Nanobody design against an Acinetobacter toxin 46 domain

This site on the Bacterial toxin 46 domain-containing protein from Acinetobacter posed a problem of mixed chemistry. Its strands and loops placed aromatic and aliphatic side chains among charged ones, so a nanobody had to cover nonpolar surface without stranding polar groups away from water. The structures and binding outcomes described here all came from computation, and none was measured in an experiment.

The target, possibly one domain of the full protein, was: MKIDEKYVQHIKDGRIGNYFAPVGTPANHLGINPAGRVPITFAPVKETEVLKSKAKEIVDTWTDPNKPYPAKGGGTQYFVPNKENLKQVK

The starting nanobody was: EVQLVESGGGLVQPGGSLRLSCAASGYTIDLGVMGWYRQAPGKGREFVAAINDGGGTVYADSVKGRFTISRDNSKNTVYLQMNSLRAEDTAVYYCAALDFNYPSYSYWGQGTQVTVSS

Here is the predicted structure of the unmutated complex.
């Protein structure tokens, strides 16, 4: 990840996870049901090593059993082991 | 249905080596990111190493050059080779499948104890 680039995470309950995506990536493209999640933008404060992968297609039947959500996946995501190297930005 | 079973932990002297194994069932390990985390008593869970579906690896700074993550897809097993072990490596080591679903759907093994002591 490069210092001048911005990334997004779709966050539930204020908990920051280790997976980030390029800014503008919708939750659906990350295999994520957007319900209860807020897109938060982050930028690395220094260069950090990551693992790049492609998000899988998932049907979310657990967030609301009466409203299954087919998240198509296919979007680029980054696993960031040292997530403290990313800071929330506007 | 997903089960991750760690093995290979034990007591070892400083400078020694151990190889941890994580056998998976109900999950094909090359579909996403597999990782190792550790937790020492009274501390939070700490990232150790991860391997993705393309064979790319990433390590915590504290283990770089000493630990190697690898996998054997024919055995559906992930390994952690730990060399030059130090007292501060003492912890319960957990295998994790991290990229299967959401981050909230990571799967974890029961853990295996590694103790580095004379």
């Amino acid at each position: 990840m490069k210092i001048d680039e911005k990334y997004v995470q779709h966050i539930k309950d204020g908990r920051i996870g280790n997976y980030f995506a390029p800014v503008g990536t919708p939750a659906n493209h990350l295999g994520i049901n957007p319900a209860g999640r807020v897109p938060i933008t982050f930028a690395p404060v220094k260069e950090t090593e990551v693992l790049k992968s492609k998000a899988k297609e998932i049907v979310d039947t657990w967030t609301d059993p009466n409203k299954p959500y087919p998240a198509k996946g296919g979007g680029t995501q980054y696993f960031v082991p040292n997530k403290e190297n990313l800071k929330q930005v506007k | 249905e997903v089960q991750l079973v760690e093995s290979g932990g034990g007591l070892v002297q400083p400078g020694g080596s151990l190889r941890l194994s994580c056998a998976a069932s109900g999950y094909t390990i090359d579909l996403g990111v597999m990782g190792w985390y550790r937790q020492a008593p009274g501390k939070g869970r700490e990232f150790v190493a991860a391997i993705n579906d393309g064979g790319g690896t990433v390590y915590a700074d504290s283990v770089k050059g000493r630990f190697t993550i690898s996998r054997d897809n024919s055995k559906n097993t992930v390994y952690l080779q730990m060399n030059s072990l130090r007292a501060e490596d003492t912890a319960v080591y957990y295998c994790a499948a991290l990229d299967f679903n959401y981050p909230s759907y990571s799967y974890w093994g029961q853990g295996t104890q590694v103790t580095v002591s004379s």

Numbering ran sequentially along each chain, not by an antibody scheme. Each mutant was made from the running best, initially the starting nanobody, and compared with it.

The first mutant changed P to F at position 103 in CDR3, where the proline rested against target Y19. Computed binding stayed about level, and the replacement was not kept. The phenylalanine only grazed target R37, while binder A50 lost contact with target F79 and binder Y102 with target D60 and W62. The contacts did not explain why these losses cost so little.

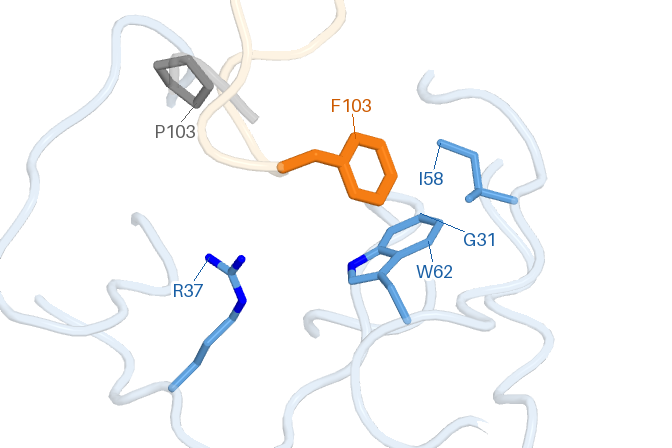
P to F at position 103 near target G31, R37, I58 and W62, with the old binder laid onto the new pose, the old side chain gray, the new one orange and target residues blue. In every panel, a dashed line is a polar contact in that particular model; the discussion ignores those that don't recur across predictions.

In CDR1, V to K at position 33 replaced a valine in light contact with target Y19 and L51. Predicted affinity decreased sharply, and the valine stayed. The mutant could not be placed reliably on the target. A long, charged side chain probably suited these largely nonpolar neighbours poorly.

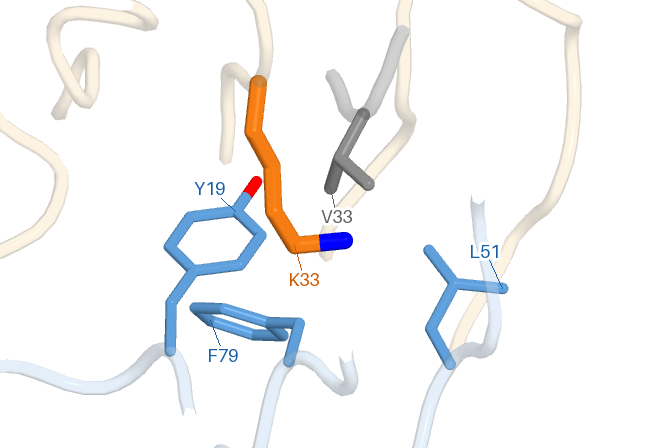
V to K at position 33, with target Y19, L51 and F79.

The replacement I to P at position 51 altered a CDR2 residue that just reached target L51. This mutant was expected to be a far weaker binder and was dropped. No dependable binding arrangement emerged. Since proline restricts the backbone and lacks an amide hydrogen, it may have distorted the start of CDR2.

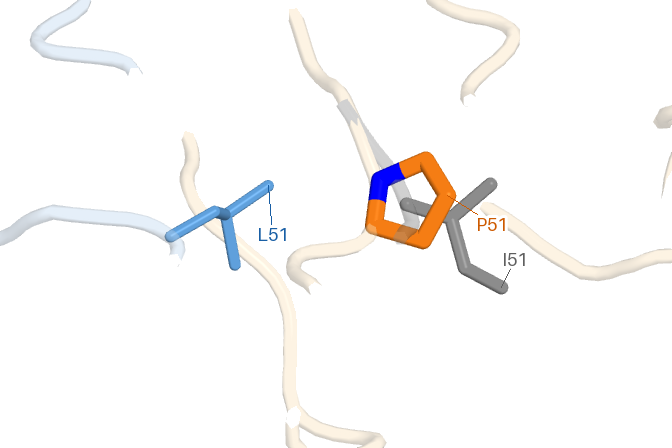
I to P at position 51 beside target L51, with the mutant laid onto the earlier design's pose.

Y to F at position 102 removed a hydroxyl from CDR3. The tyrosine lay against target I32, N33 and W62 and formed hydrogen bonds with target D60 and the N33 backbone. Predicted affinity hardly moved, so the running best stood. The phenylalanine made neither hydrogen bond and settled against target I32 and R37, suggesting that those bonds added little or that the new packing made up for them.

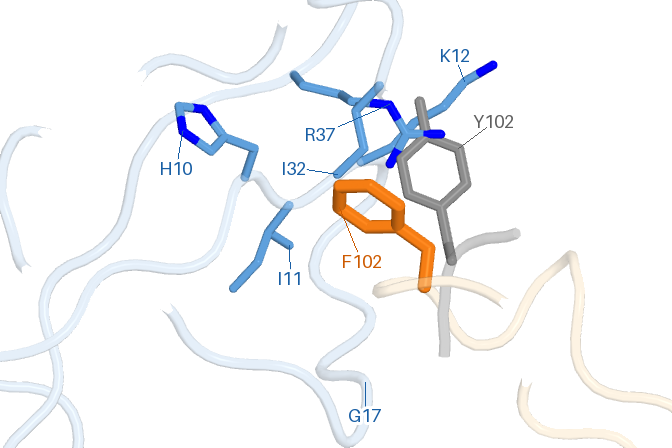
Y to F at position 102, with the old binder laid onto the new pose and target residues including G17, I32 and R37.

Next came L to I at position 31 in CDR1, where the leucine's backbone formed a hydrogen bond with target K56. The two designs were comparable by the score, and leucine was retained. The isoleucine had no lasting contact with the target, so that bond was probably dispensable.

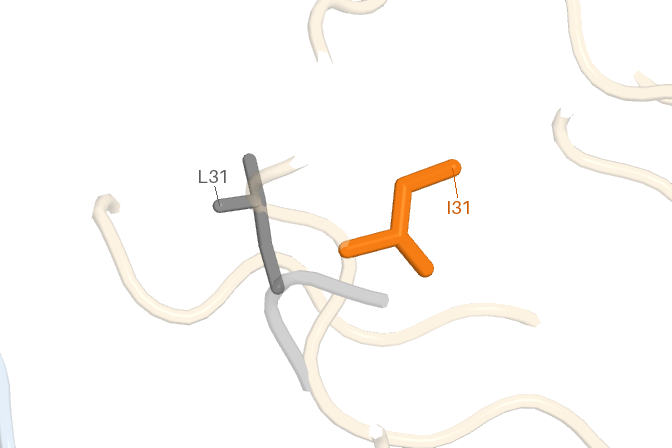
L to I at position 31, with the old binder laid onto the new pose and no target residue close enough to draw.

L to F at position 98 changed a CDR3 residue that leaned on target Y19 and F79 and made a backbone hydrogen bond to Y19. Computed binding went up by a large margin, and this mutant became the running best. The phenylalanine preserved those contacts and also reached target N18. Binder V33 gained packing and a backbone hydrogen bond with target Y19, and binder N101 met target W62, although binder N52 left target L51 and binder Y102 lost its bond to target D60. The broader ring probably fitted the two target aromatics better and helped seat CDR1.

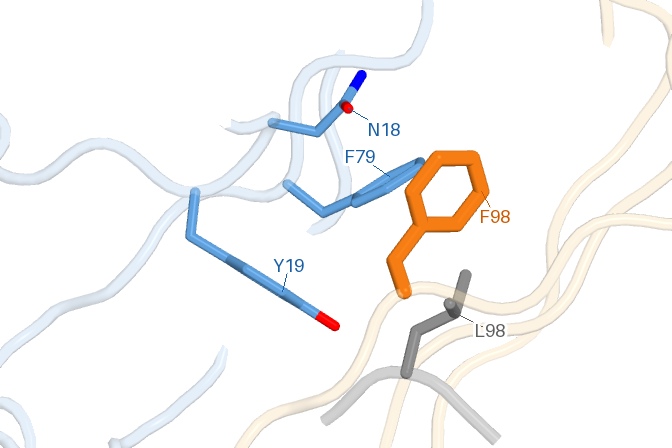
L to F at position 98, with target N18, Y19 and F79.

A double mutant in CDR2 combined A to Q at position 50 with T to W at position 57. Both old residues brushed target L51, and the alanine also brushed target F79. The mutant was predicted to bind much more weakly, and neither replacement was kept. Its placement on the target was uncertain. Added bulk may have crowded the interface, but the effects of the two replacements could not be separated.

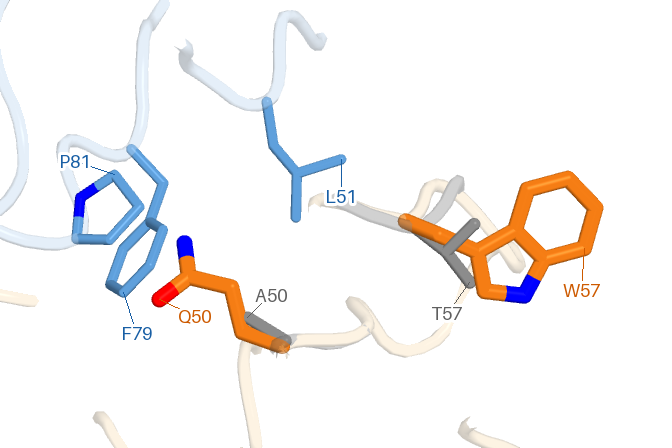
A to Q at position 50 and T to W at position 57, laid onto the earlier design's pose, with target L51, F79 and P81.

A to G at position 50 removed the methyl group from that same alanine near target L51 and F79. Predicted affinity decreased, and the alanine remained. Glycine kept only a faint contact with target L51, and binder V58 came away from target E49. The methyl probably filled a small space or steadied the backbone.

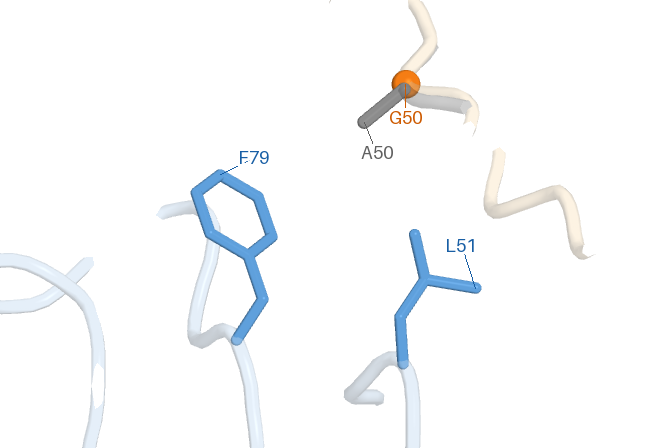
A to G at position 50, with target L51 and F79.

In CDR1, D to F at position 30 replaced an aspartate that grazed target K56. Computed binding was essentially unchanged, and the mutant was set aside. The ring found no steady partner, which suggested a peripheral position. Binder D53 newly met target K56 and binder F100 met target I58, without evident benefit.

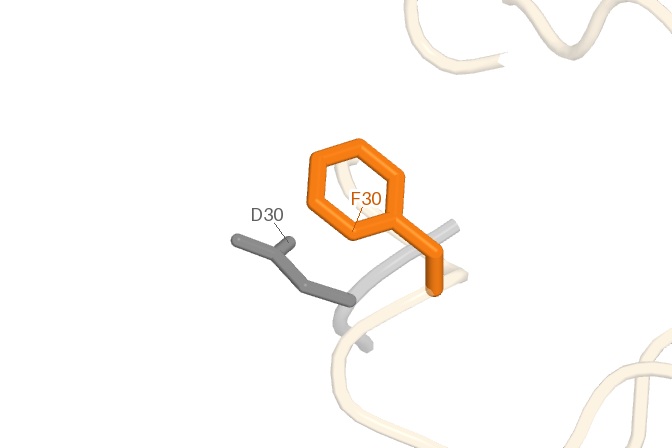
D to F at position 30, with no target residue close enough to draw.

I to F at position 51 put a ring in place of the isoleucine that skimmed target L51. The mutant was expected to bind about as well as the running best and was not adopted. Its contact with target L51 remained marginal. This tolerance of a larger side chain supported the idea that proline's fault here had lain in the backbone.

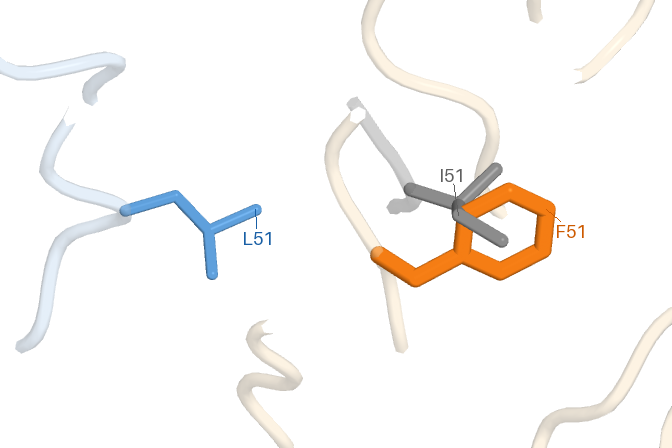
I to F at binder position 51, with target L51.

A to L at position 50 enlarged the side chain that lightly touched target L51 and F79. The result was inferior by the score and was discarded. Leucine did pack against target F79 and P81, but binder V33 and F98 both lost their backbone hydrogen bonds to target Y19, and V33 also lost its packing there. The extra bulk may have pushed the nanobody out of position. Together with glycine and the glutamine-containing double mutant, this suggested that alanine was about the size the space allowed.

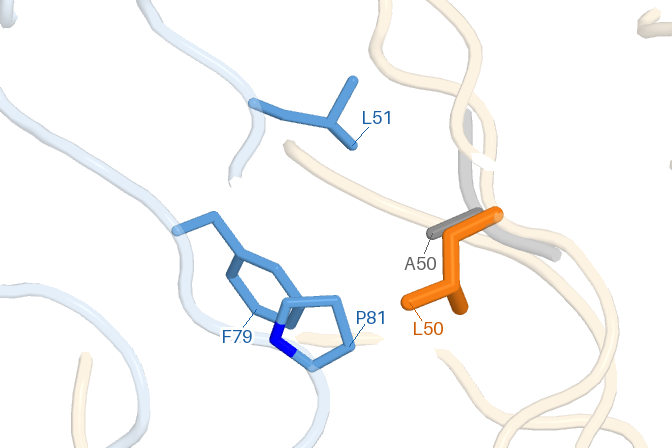
A to L at position 50, with target L51, F79 and P81.

Another mutant paired D to Y at position 30 with I to V at position 51, where the old residues had glancing contacts with target K56 and L51, respectively. Predicted affinity held about steady, and neither replacement was carried forward. The new residues made the same slight contacts, consistent with both side chains contributing little to the interface.

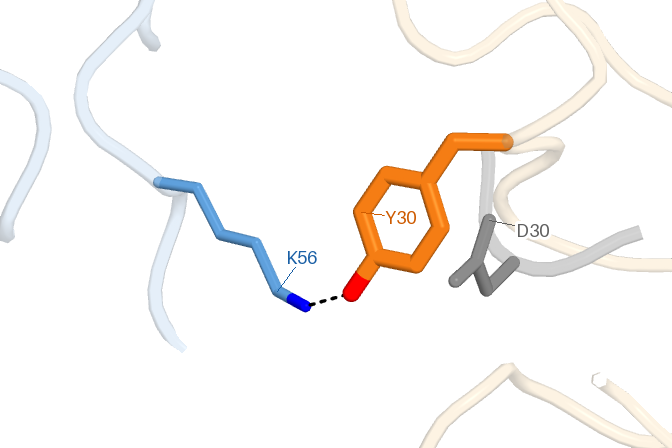
D to Y at position 30, with target K56.

F to A at position 98 removed the ring that lay against target N18, Y19 and F79, at a residue whose backbone also bonded to Y19. Computed binding went down, and the phenylalanine stayed. Alanine scarcely reached target F79, and binder V33 and F100 lost their contacts with target Y19. New hydrogen bonds linked binder D99, F100 and N101 to target Y19, Q77 and K56, respectively, but apparently could not make up for the missing aromatic packing.

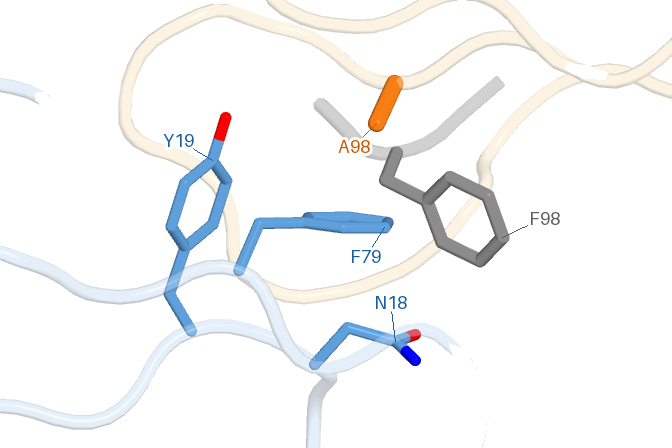
F to A at position 98, with target N18, Y19 and F79.

In CDR2, V to I at position 58 lengthened a side chain that rested on target E49 and L51. There was little difference by the score, so the valine was kept. Isoleucine added target V50 to those contacts, and binder N52 regained target L51. The valine probably already supplied most of the useful packing.

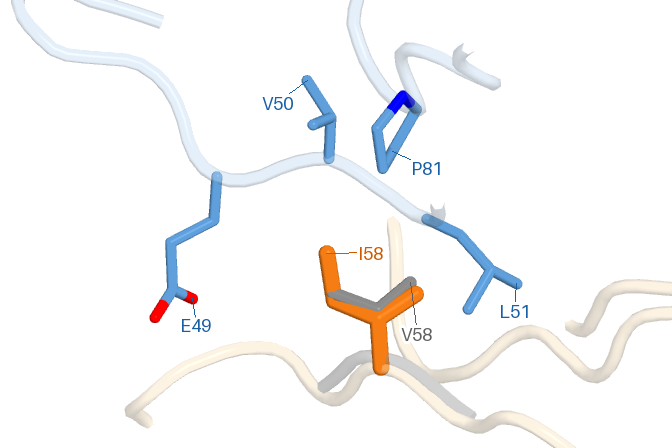
V to I at position 58, with target E49, V50, L51 and P81.

N to Q at position 101 added a methylene to a CDR3 residue lying against target W62. Predicted affinity increased, and the mutant became the running best, carrying both F98 and Q101. Glutamine still lay against target W62, and binder N52 made contact with target L51. The longer side chain may have fitted the tryptophan more comfortably, but the contacts left the cause unclear, since the same N52 contact had appeared in the previous mutant without a gain.

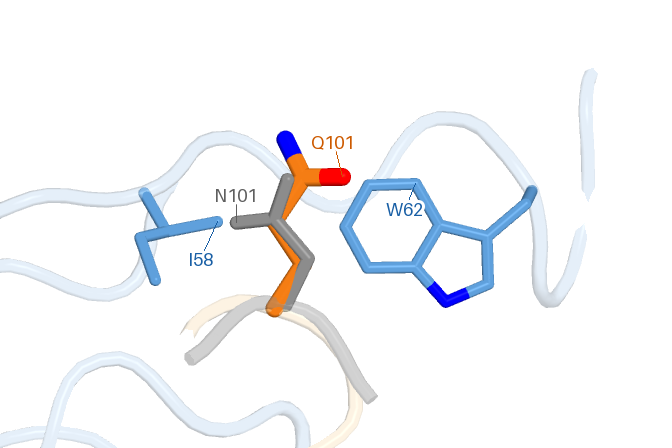
N to Q at position 101, with target I58 and W62.

F to K at position 98 exchanged the aromatic residue that engaged target N18, Y19 and F79 for a flexible, charged one. The mutant was expected to be a much weaker binder and was rejected. Lysine retained only packing with target Y19. Binder S104 lost target R15, and an unfavorable approach of binder D61 to target E49 also disappeared. Lysine probably gave up the ring's fit while adding the cost of a partly buried charge.

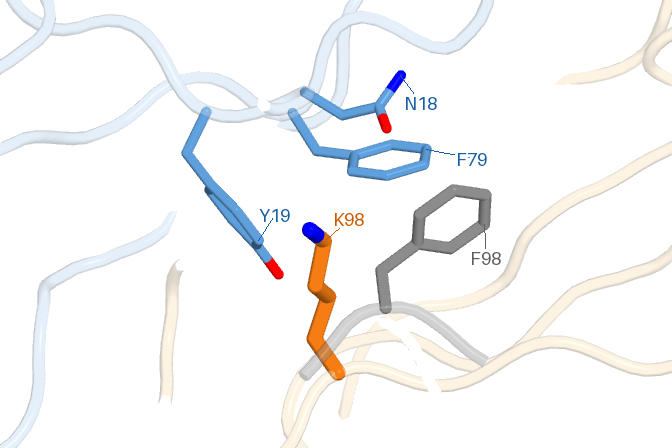
F to K at position 98, with target N18, Y19 and F79.

P to R at position 103 replaced a proline that by then contacted target Y19 and I32. This mutant was predicted to bind more weakly, so the proline remained. Arginine kept both contacts and added a hydrogen bond to target Q77 and a backbone-to-backbone one with target N18, but binder F98 lost its backbone bond to target Y19. Because phenylalanine had been tolerated here in the starting design, arginine's charge or its disturbance of F98 seemed a likelier cause than the loss of proline itself.

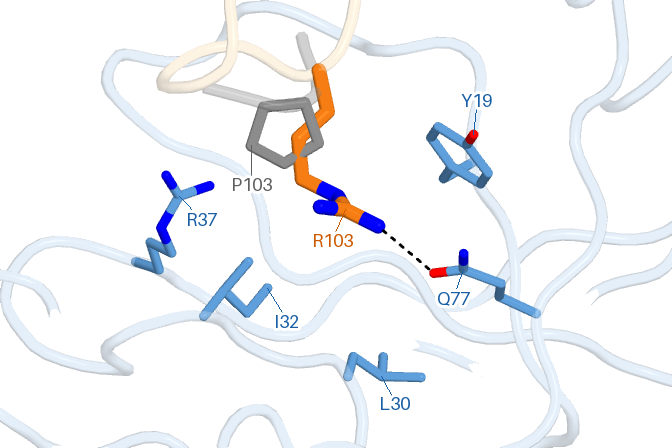
P to R at position 103, with target Y19, L30, I32, R37 and Q77.

A CDR3 double mutant combined F to Y at position 100 with Y to Q at position 102. The phenylalanine had rested on target I58 and the tyrosine on target W62. Computed binding went up, and both replacements entered the running best. Binder Y100 lay against target Y19, while binder Q102 had no persistent target contact. Fuller coverage of target Y19 may have helped, as may a smaller polar residue at 102, but neither replacement was tested alone.

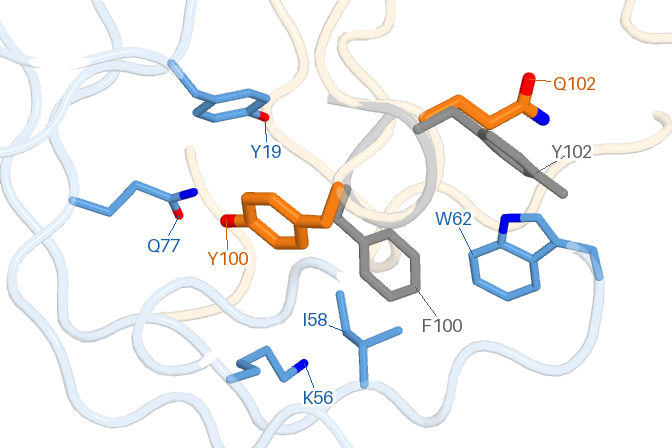
F to Y at position 100 and Y to Q at position 102, with target Y19, K56, I58, W62 and Q77.

That mutant was the best design overall, differing from the start by F98, Y100, Q101 and Q102. It was predicted to bind far more tightly than the starting nanobody, and its interface was modelled with confidence.

Its sequence was: EVQLVESGGGLVQPGGSLRLSCAASGYTIDLGVMGWYRQAPGKGREFVAAINDGGGTVYADSVKGRFTISRDNSKNTVYLQMNSLRAEDTAVYYCAAFDYQQPSYSYWGQGTQVTVSS

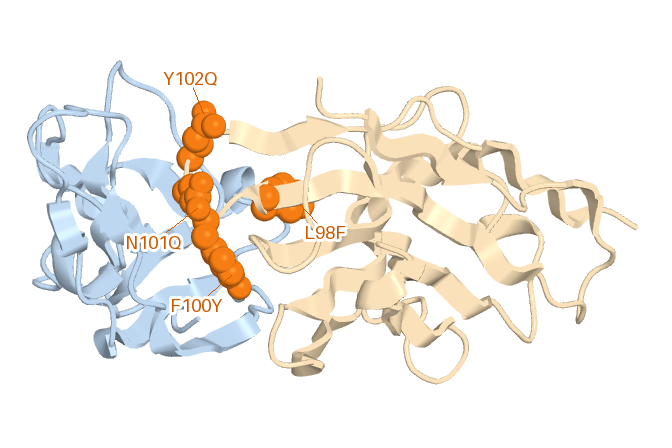
The whole final complex, with the target pale blue, the binder pale orange and the side chains that differ from the start as orange spheres.

Above all, the predictions favored close packing around target Y19 and F79. Phenylalanine at binder position 98 was the best of the residues tried there, accompanied by a compact nonpolar valine at 33, and both made backbone hydrogen bonds to target Y19. Tyrosine at 100 joined this cluster and was favored in combination with glutamine at 102. Glutamine was preferred to asparagine at 101, where it finally lay against target I58 and W62, and alanine was the preferred size at 50.

Around that core, binder Y37 and F47 covered target P81, binder N52 and V58 met target L51, binder P103 met target I32, and binder S104 and Y105 met target R15. Salt bridges joined binder D53 to target K56 and binder K64 to target E49, although these were never tested by replacement, nor was the like charge of binder D61 near target E49. Positions 30 and 31 tolerated the replacements tried but offered no gain. The predictions disfavored lysine at 33 or 98, alanine at 98, arginine at 103, proline at 51, and glycine or added bulk at 50. They also gave no reward for extra contacts that came at the expense of the backbone hydrogen bond between binder position 98 and target Y19.